Mutations in a nanobody against bacterial L-dopachrome isomerase

Our target was a bacterial L-dopachrome isomerase: MPYLKLNTNTPITDEKSSPLLAEMSQLMAKETGKSERYVMVELASGKPMLFGGSDKPLAYLECKSIGLSGAQARSLSTSLSRLLEKELSIPPDRVYIEFSNCPAELWGWNGSTFG

The starting nanobody, numbered sequentially along its chain, was: EVQLVESGGRLVRTGGSLRLSCAASGYISKGADMGWFRQAPGKEREVVAAIDGPFGETWYADSVKGRFTISRDNAKNTVYLQMNSLKPEDTAVYYCARTREFLGLQTFPESYDYWGQGTQVTVSS

Predicted starting complex, target first:
């Protein structure tokens, strides 16, 4: 039920995608204090994107979890930006992250909700 | 009101075994996470083991893996911690805790809403 989607204009090869997805998944579990078994991660690379009128490397992330705190969001903003700079050479000032704290009753799974 | 009551803490020898119980009263969501935490003198409270409501999946701190087992009995609204091969380093007050709702096998103490009063476990050399 933590969910992380990375959207970027940076092209990413299939060879690099798998280890990046694994790092994203492990980071989400660590930062939220939750079992990785409930983590879903998604990568969308090579997209046409602009930020400030420029197509230099950039990213937009959607980060959602049941019970996500402001403290977790601040920590994730730092650690995700560092991951993207390290792995994709995307500058932190060209990264937006949208955080959502989701109620369990509004998170569907297996034909029901977690509420 | 939700109340959690731990029991079973006592003095045991190194290498011994002990089973802790935590009985709950009042309403708790079926999906709530349940955990055992411990606090040694002069140290912060730390997670020992957790179990989730929907799946019965378990999590263990590295220091207790292979020695401790968390389990539950839903009919009795009770969670257990079986502690084997006890070491002096396991000496602590043990607390059970539950979240208000399913949080995905939560290991952060600040995310737990309901806490017991604690039960002392002492492991002698």
């Amino acid at each position: 039920m933590p969910y992380l989607k990375l959207n970027t204009n940076t092209p990413i090869t299939d060879e690099k995608s798998s280890p990046l997805l694994a790092e994203m998944s492990q980071l989400m579990a660590k930062e939220t204090g939750k079992s990785e078994r409930y983590v879903m991660v998604e990568l969308a690379s090579g997209k046409p994107m602009l930020f400030g009128g420029s197509d230099k490397p950039l990213a937009y992330l959607e980060c959602k979890s049941i019970g996500l705190s402001g403290a977790q969001a601040r920590s994730l903003s730092t650690s995700l930006s560092r991951l993207l700079e390290k792995e994709l050479s995307i500058p932190p000032d060209r990264v937006y992250i949208e955080f959502s704290n989701c109620p369990a009753e509004l998170w569907g799974w297996n034909g029901s909700t977690f509420g | 009101e939700v109340q959690l009551v731990e029991s079973g803490g006592r003095l045991v020898r190194t290498g011994g075994s002990l089973r802790l119980s935590c009985a709950a009263s009042g309403y708790i969501s079926k999906g709530a996470d349940m955990g055992w935490f411990r606090q040694a003198p002069g140290k912060e409270r730390e997670v020992v083991a957790a179990i989730d409501g929907p799946f019965g999946e378990t999590w263990y701190a590295d220091s207790v893996k292979g020695r401790f087992t968390i389990s539950r009995d839903n009919a009795k609204n009770t969670v257990y911690l079986q502690m084997n091969s006890l070491k002096p380093e396991d000496t602590a007050v043990y607390y059970c805790a539950r979240t208000r709702e399913f949080l995905g096998l939560q290991t952060f103490p600040e995310s737990y809403d309901y806490w017991g009063q604690g039960t002392q476990v002492t492991v002698s050399s």

Every structure and binding effect here was computed, not measured.

Let's begin with Phe108Leu, in the nanobody's CDR3. Owing to this mutation, the predicted complex weakened. The phenylalanine had rested against the target's Glu31, Thr32 and Gly33, where a helix ends, and with leucine no reliable pose emerged. Leucine is hydrophobic too, but perhaps could not replace the broad ring. The starting design remained the template, meaning the best design so far, on which each variant was built.

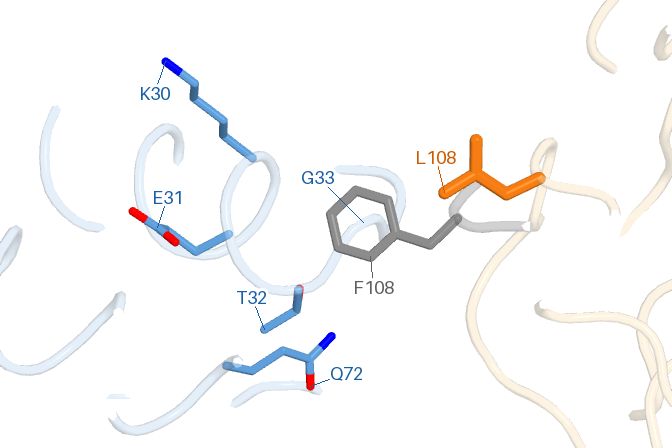
Phe108Leu near target Glu31, Thr32 and Gly33, with the old side chain gray, the new one orange and target residues blue. These views use one predicted model apiece and draw its polar contacts as dashes; the text follows the consensus of the predictions, so the two can differ.

Next came Asp52Ile+Leu103Asn, which, per the model, probably lowered affinity. Asp52 in CDR2 had hydrogen-bonded to target Tyr38, and Leu103 in CDR3 had used its backbone to bond to target Lys34. The variant could not be placed with confidence. Isoleucine's side chain cannot accept a hydrogen bond, which suggests one cause, but either mutation could have been responsible.

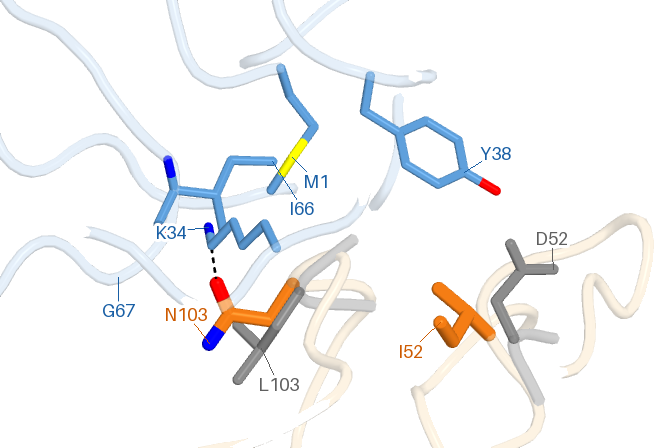
Asp52Ile+Leu103Asn with target Met1, Lys34, Tyr38 and Ile66.

Thr107Asp, in CDR3, was likely a setback for predicted binding. The threonine had hydrogen-bonded to the backbone of target Gly33 through both its own backbone and its side chain. Aspartate gave no dependable pose. It puts a negative charge where a hydroxyl donor was, which may suit that stretch of target backbone poorly.

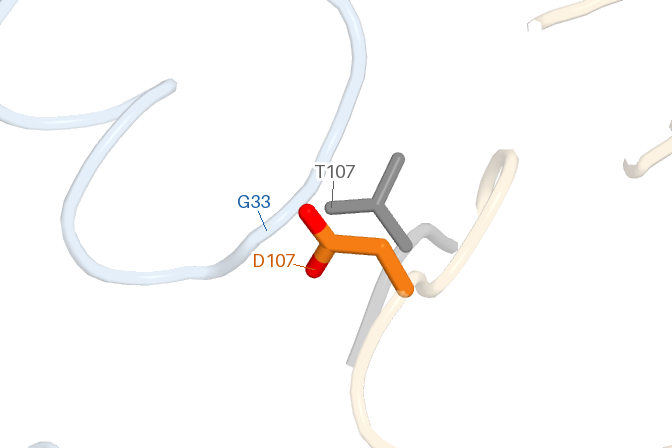
Thr107Asp beside target Gly33.

With Thr107Leu at the same position, the modelled complex weakened. The bonds to target Gly33 gave way to an uncertain arrangement. Since a charged and a greasy replacement both fell short, we can infer that threonine's small, neutral, hydrogen-bonding side chain mattered here.

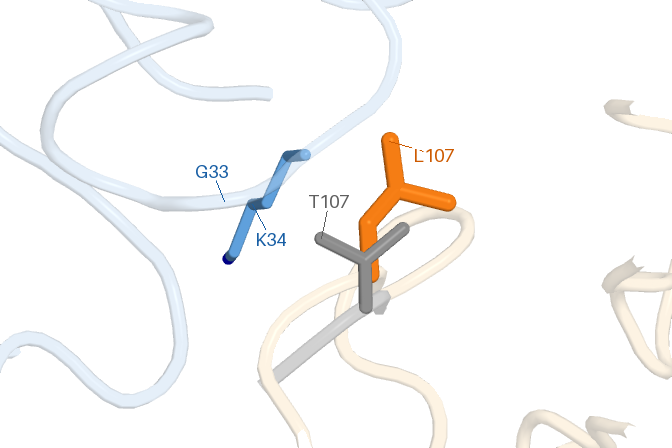
Thr107Leu beside target Gly33 and Lys34.

According to the model, Phe102Leu probably reduced affinity for the target. This CDR3 phenylalanine had nestled against two target aromatics, Tyr38 and Phe114, while the leucine variant found no convincing position. A flat ring may fill the space among other rings better than a smaller, branched side chain does.

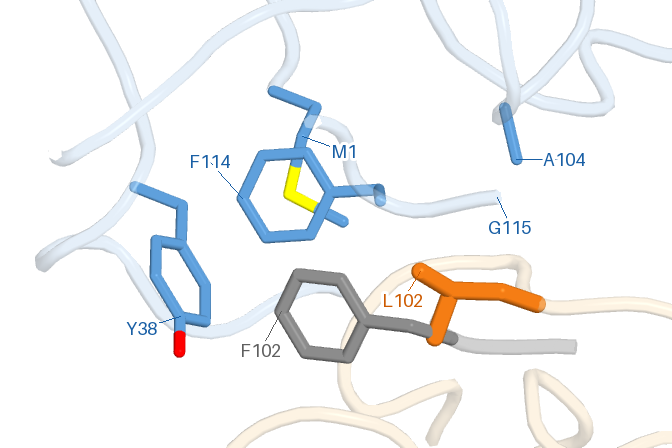
Phe102Leu among target Met1, Tyr38 and Phe114.

Gln106Ser was likely a step back in computed binding. In the template, this CDR3 glutamine reached the backbone of target Thr32 with a hydrogen bond. With serine, the binding mode was unresolved. Serine is also polar, but it may simply have been too short to span the gap.

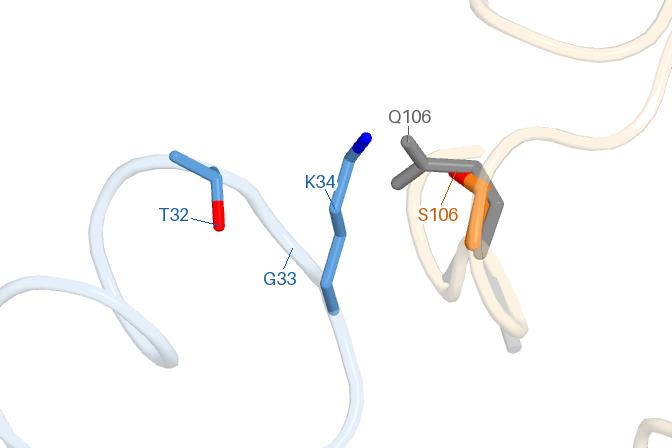
Gln106Ser near target Thr32, Gly33 and Lys34.

Owing to Phe55Ile+Leu105Trp, the complex was predicted to weaken. Phe55 in CDR2 had lain against target Tyr38, Trp109 and Phe114, and Leu105 in CDR3 against target Ser35. There was no trustworthy pose to inspect afterwards. One site lost a ring while the other gained a bulky one, and this variant could not separate the two effects.

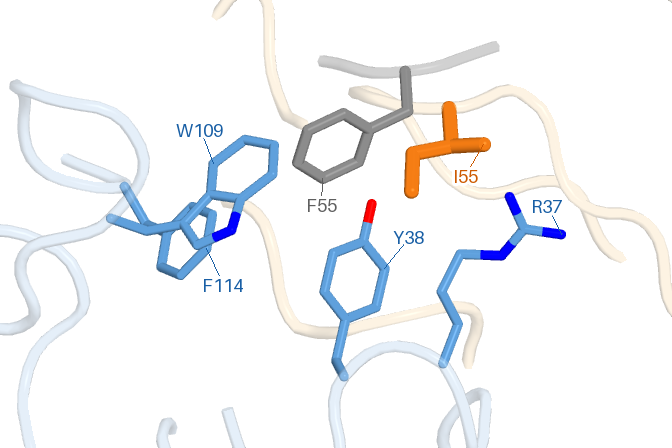
Phe55Ile with target Arg37, Tyr38, Trp109 and Phe114.

Leu105Phe on its own probably lowered affinity, per the model. Leucine's contact with target Ser35 had no clear successor, because the nanobody's placement became doubtful. A plausible reading is that there was little room for a rigid ring between CDR3 and this target loop.

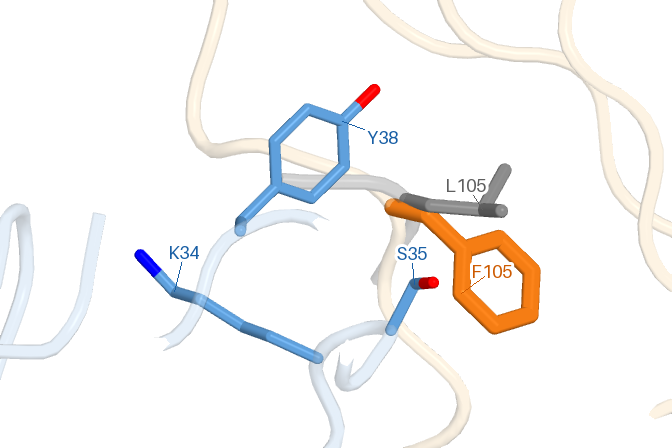
Leu105Phe near target Lys34, Ser35 and Tyr38.

Over in CDR2, Glu57Arg was likely a loss for predicted binding. The glutamate had lain alongside target Arg37 and formed a salt bridge with it, whereas arginine yielded no settled pose. Reversing the charge would bring two positive groups together, presumably turning an attraction into a repulsion.

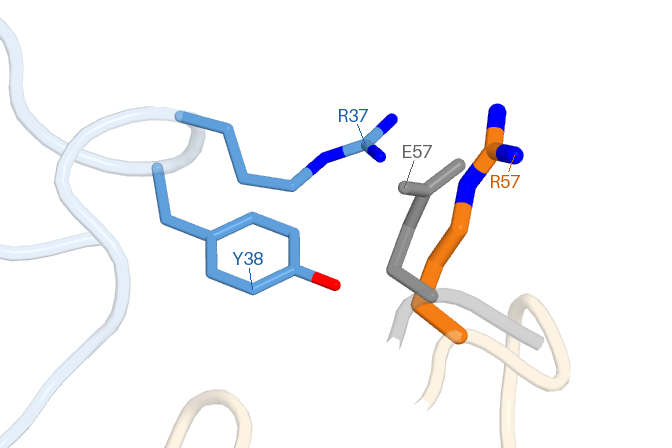
Glu57Arg beside target Arg37 and Tyr38.

As a result of Gly104Lys, the computed complex weakened. This CDR3 glycine had made a main-chain hydrogen bond with the backbone of target Ser35, and the lysine variant could not be positioned reliably. Glycine lets two backbones approach closely, so a long, charged side chain may have crowded them apart. The template was still the starting design.

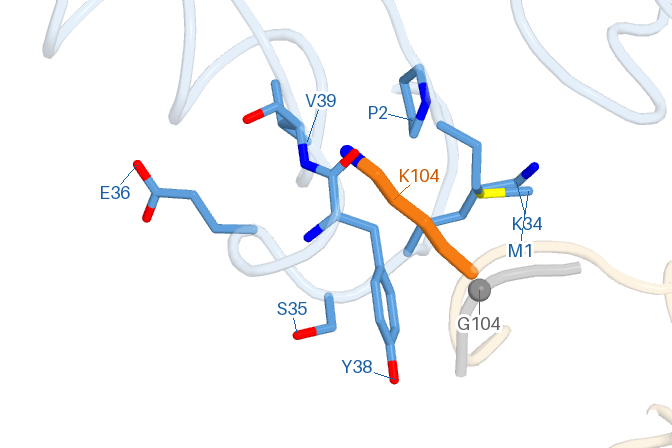
Gly104Lys laid onto the template's pose, near target Met1, Lys34, Ser35 and Tyr38.

Per the model, Leu103Gln probably boosted affinity, and by a large margin. The contacts did not explain the gain, since this CDR3 residue made the same backbone hydrogen bond to target Lys34 before and after. A polar amide may be more comfortable beside a lysine than leucine is, although the shorter asparagine had not succeeded in company with Asp52Ile. This variant became the template.

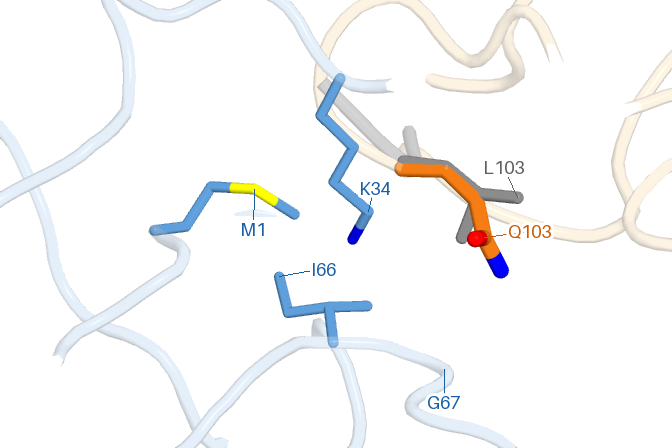
Leu103Gln among target Met1, Lys34, Ile66 and Gly67.

Phe55Val+Leu105Gly was likely an improvement in predicted binding. Both positions gave up close contact: Val55 only grazed target Arg37, Tyr38 and Trp109, and Gly105 only skimmed target Gly33, Lys34 and Ser35. But their neighbors in the nanobody did more. Asp52 now leaned on target Tyr38, Pro54 met target Phe114, and Gln103 added a side-chain hydrogen bond to target Lys34. Removing bulk may have let the loops settle closer, though neither mutation can take the credit alone. Both were carried forward.

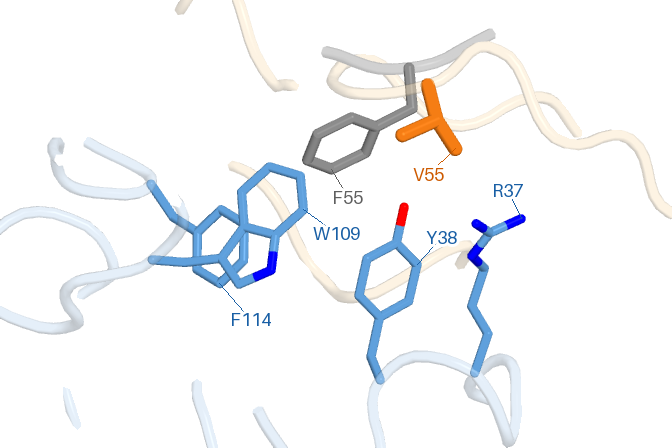
Phe55Val with target Arg37, Tyr38, Trp109 and Phe114.

Owing to Gly105Phe, the modelled complex weakened greatly. Glycine's light touch on the target loop from Gly33 to Ser35 was replaced by no credible pose at all. Phenylalanine had now lost to both leucine and glycine here, which supported the idea that this part of CDR3 was short of space.

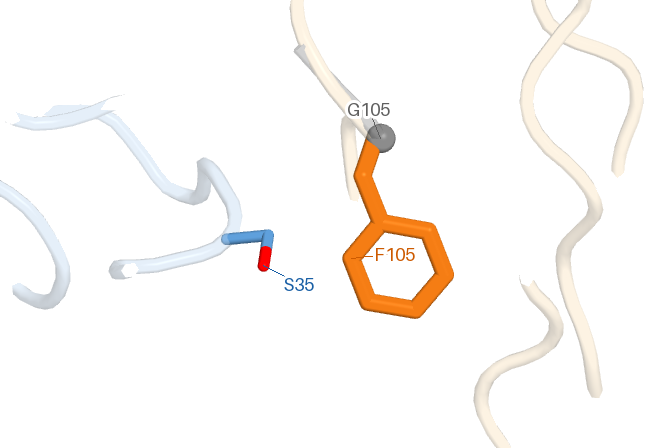
Gly105Phe beside target Ser35.

In CDR1, Gly31Asn probably raised affinity, according to the model. The glycine had made no lasting contact with the target. Asparagine hydrogen-bonded to the backbone of target Phe114 and Gly115, at the very end of that chain, and also rested against Phe114. An amide can both donate and accept hydrogen bonds, so it apparently gave CDR1 a foothold on exposed backbone. Asn31 joined the template.

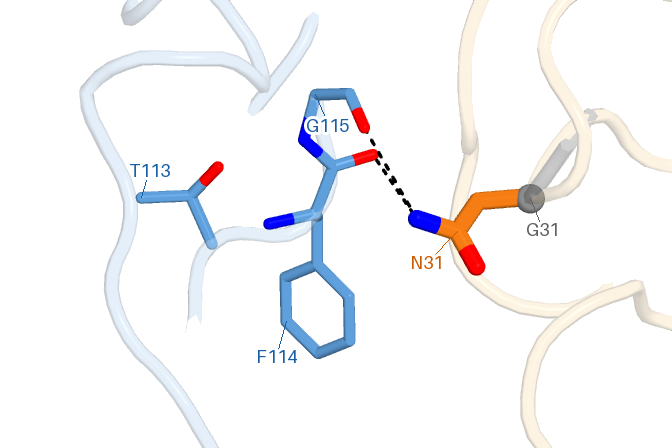
Gly31Asn near target Thr113, Phe114 and Gly115.

Gly105Ser was likely a setback for computed affinity. Like glycine, serine only brushed target Gly33, Lys34 and Ser35. It also grazed target Tyr38, and the nanobody's Val55 gained contact with target Trp109, so the contacts offered no obvious reason for the loss. Perhaps CDR3 benefited from a backbone shape that glycine adopts most easily.

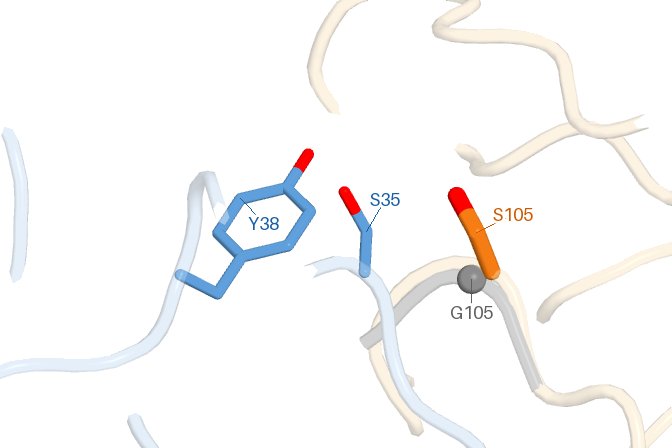
Gly105Ser beside target Ser35 and Tyr38.

With Gln106Tyr, the predicted complex became much weaker. Glutamine's hydrogen bond to the backbone of target Thr32 could no longer be traced, as the whole pose was uncertain. Both serine and tyrosine had now offered a hydroxyl here without success, suggesting that the site needed the reach and flexibility of glutamine's slender amide.

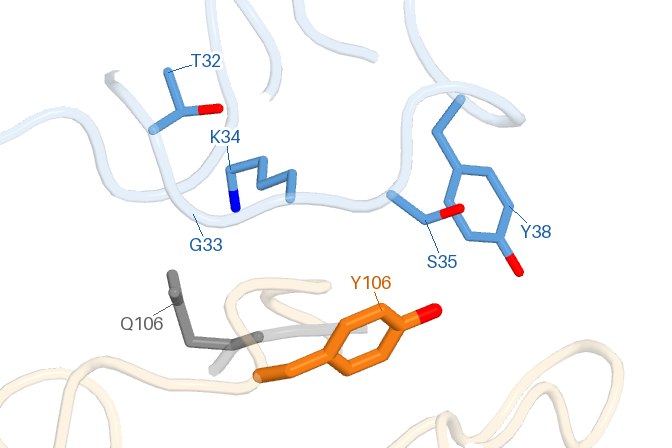
Gln106Tyr near target Thr32, Gly33, Lys34 and Tyr38.

Per the model, Asn31Val+Gln103His probably lowered affinity sharply. Asn31 had bonded to the backbone of target Phe114 and Gly115, and Gln103 to target Lys34, but the variant had no well-defined placement. Valine has no polar side chain, and histidine holds its polar atoms in a rigid ring. Losing either amide might have hurt, and we cannot say how the cost was shared.

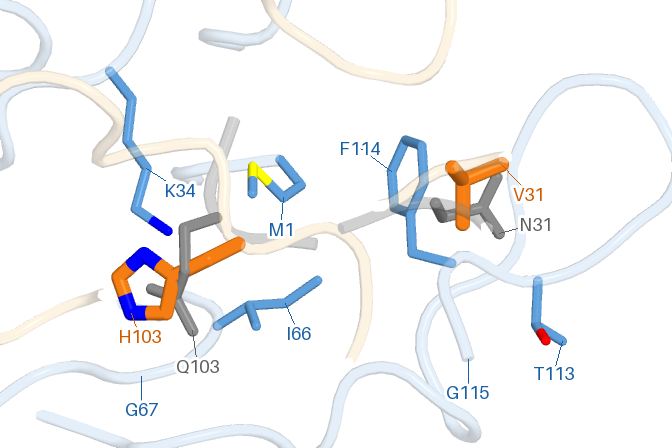
Asn31Val+Gln103His with target Lys34, Ile66, Phe114 and Gly115.

Glu101Trp, in CDR3, was likely a step back in modelled binding. The glutamate had fitted against target Ile66 and Ala104 and hydrogen-bonded to the latter's backbone. Tryptophan, for all its size, hardly reached that alanine. The nanobody's Val55 picked up contact with target Arg37, but this seemingly did not repay the lost bond and fit.

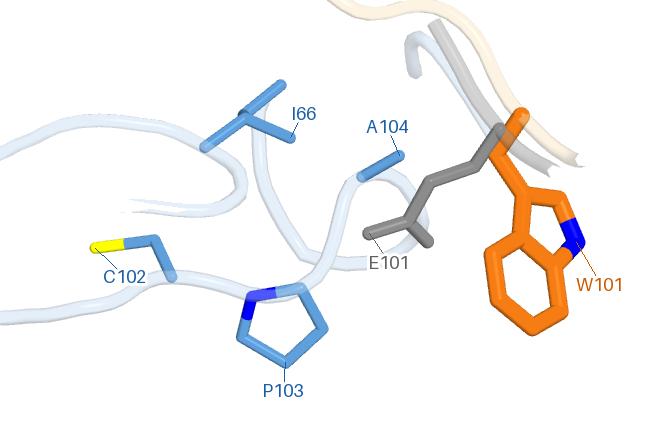
Glu101Trp near target Ile66, Pro103 and Ala104.

Owing to Phe108Val, the complex was predicted to weaken substantially. Where the ring had covered target Glu31, Thr32 and Gly33, valine made only glancing contact with the last two. Together with the earlier leucine, this suggested that being hydrophobic was not enough, and that the position needed a broad surface to lay over the helix end.

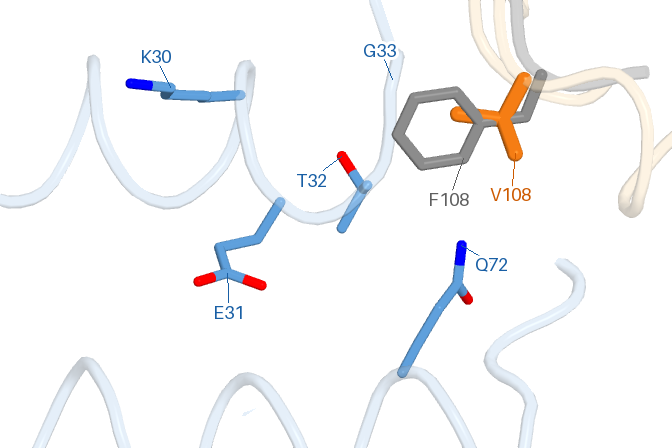
Phe108Val near target Glu31, Thr32 and Gly33.

The best design overall, then, carried Gly31Asn+Phe55Val+Leu103Gln+Leu105Gly. It was predicted to bind far better than the start, and its interface was modelled with confidence.

Its sequence was: EVQLVESGGRLVRTGGSLRLSCAASGYISKNADMGWFRQAPGKEREVVAAIDGPVGETWYADSVKGRFTISRDNAKNTVYLQMNSLKPEDTAVYYCARTREFQGGQTFPESYDYWGQGTQVTVSS

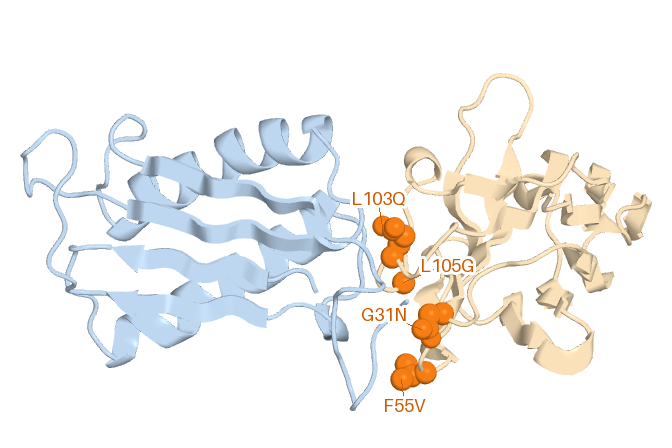
The whole final complex, with the target pale blue, the nanobody pale orange and side chains that differ from the start as orange spheres.

So what did this target want from a binder? The predictions favored a CDR3 that hydrogen-bonded along the target from Thr32 to Ser35. On the nanobody, that meant long, flexible amides at 103 and 106, glycine at 104 and threonine's small hydroxyl-bearing side chain at 107. They also favored aromatic rings on either side, with Phe102 against target Met1, Tyr38 and Phe114, and Phe108 over the end of the target's helix.

Around that core, the predictions preferred well-matched polar groups: Asn31 for the backbone at the target's C-terminus, Asp52 for target Tyr38, Glu57 for target Arg37 and Ser35, and Glu101 for the backbone of target Ala104. The nanobody's Pro54 supplied a nonpolar surface for target Trp109 and Phe114, and the small Val55 and Gly105 were favored as a pair.

The things to avoid, as far as the predictions went, were shrinking the rings at nanobody positions 102 and 108, adding side chains at 104 or 105, facing target Arg37 with a positive charge, and trading a well-placed hydrogen bond for hydrophobic bulk.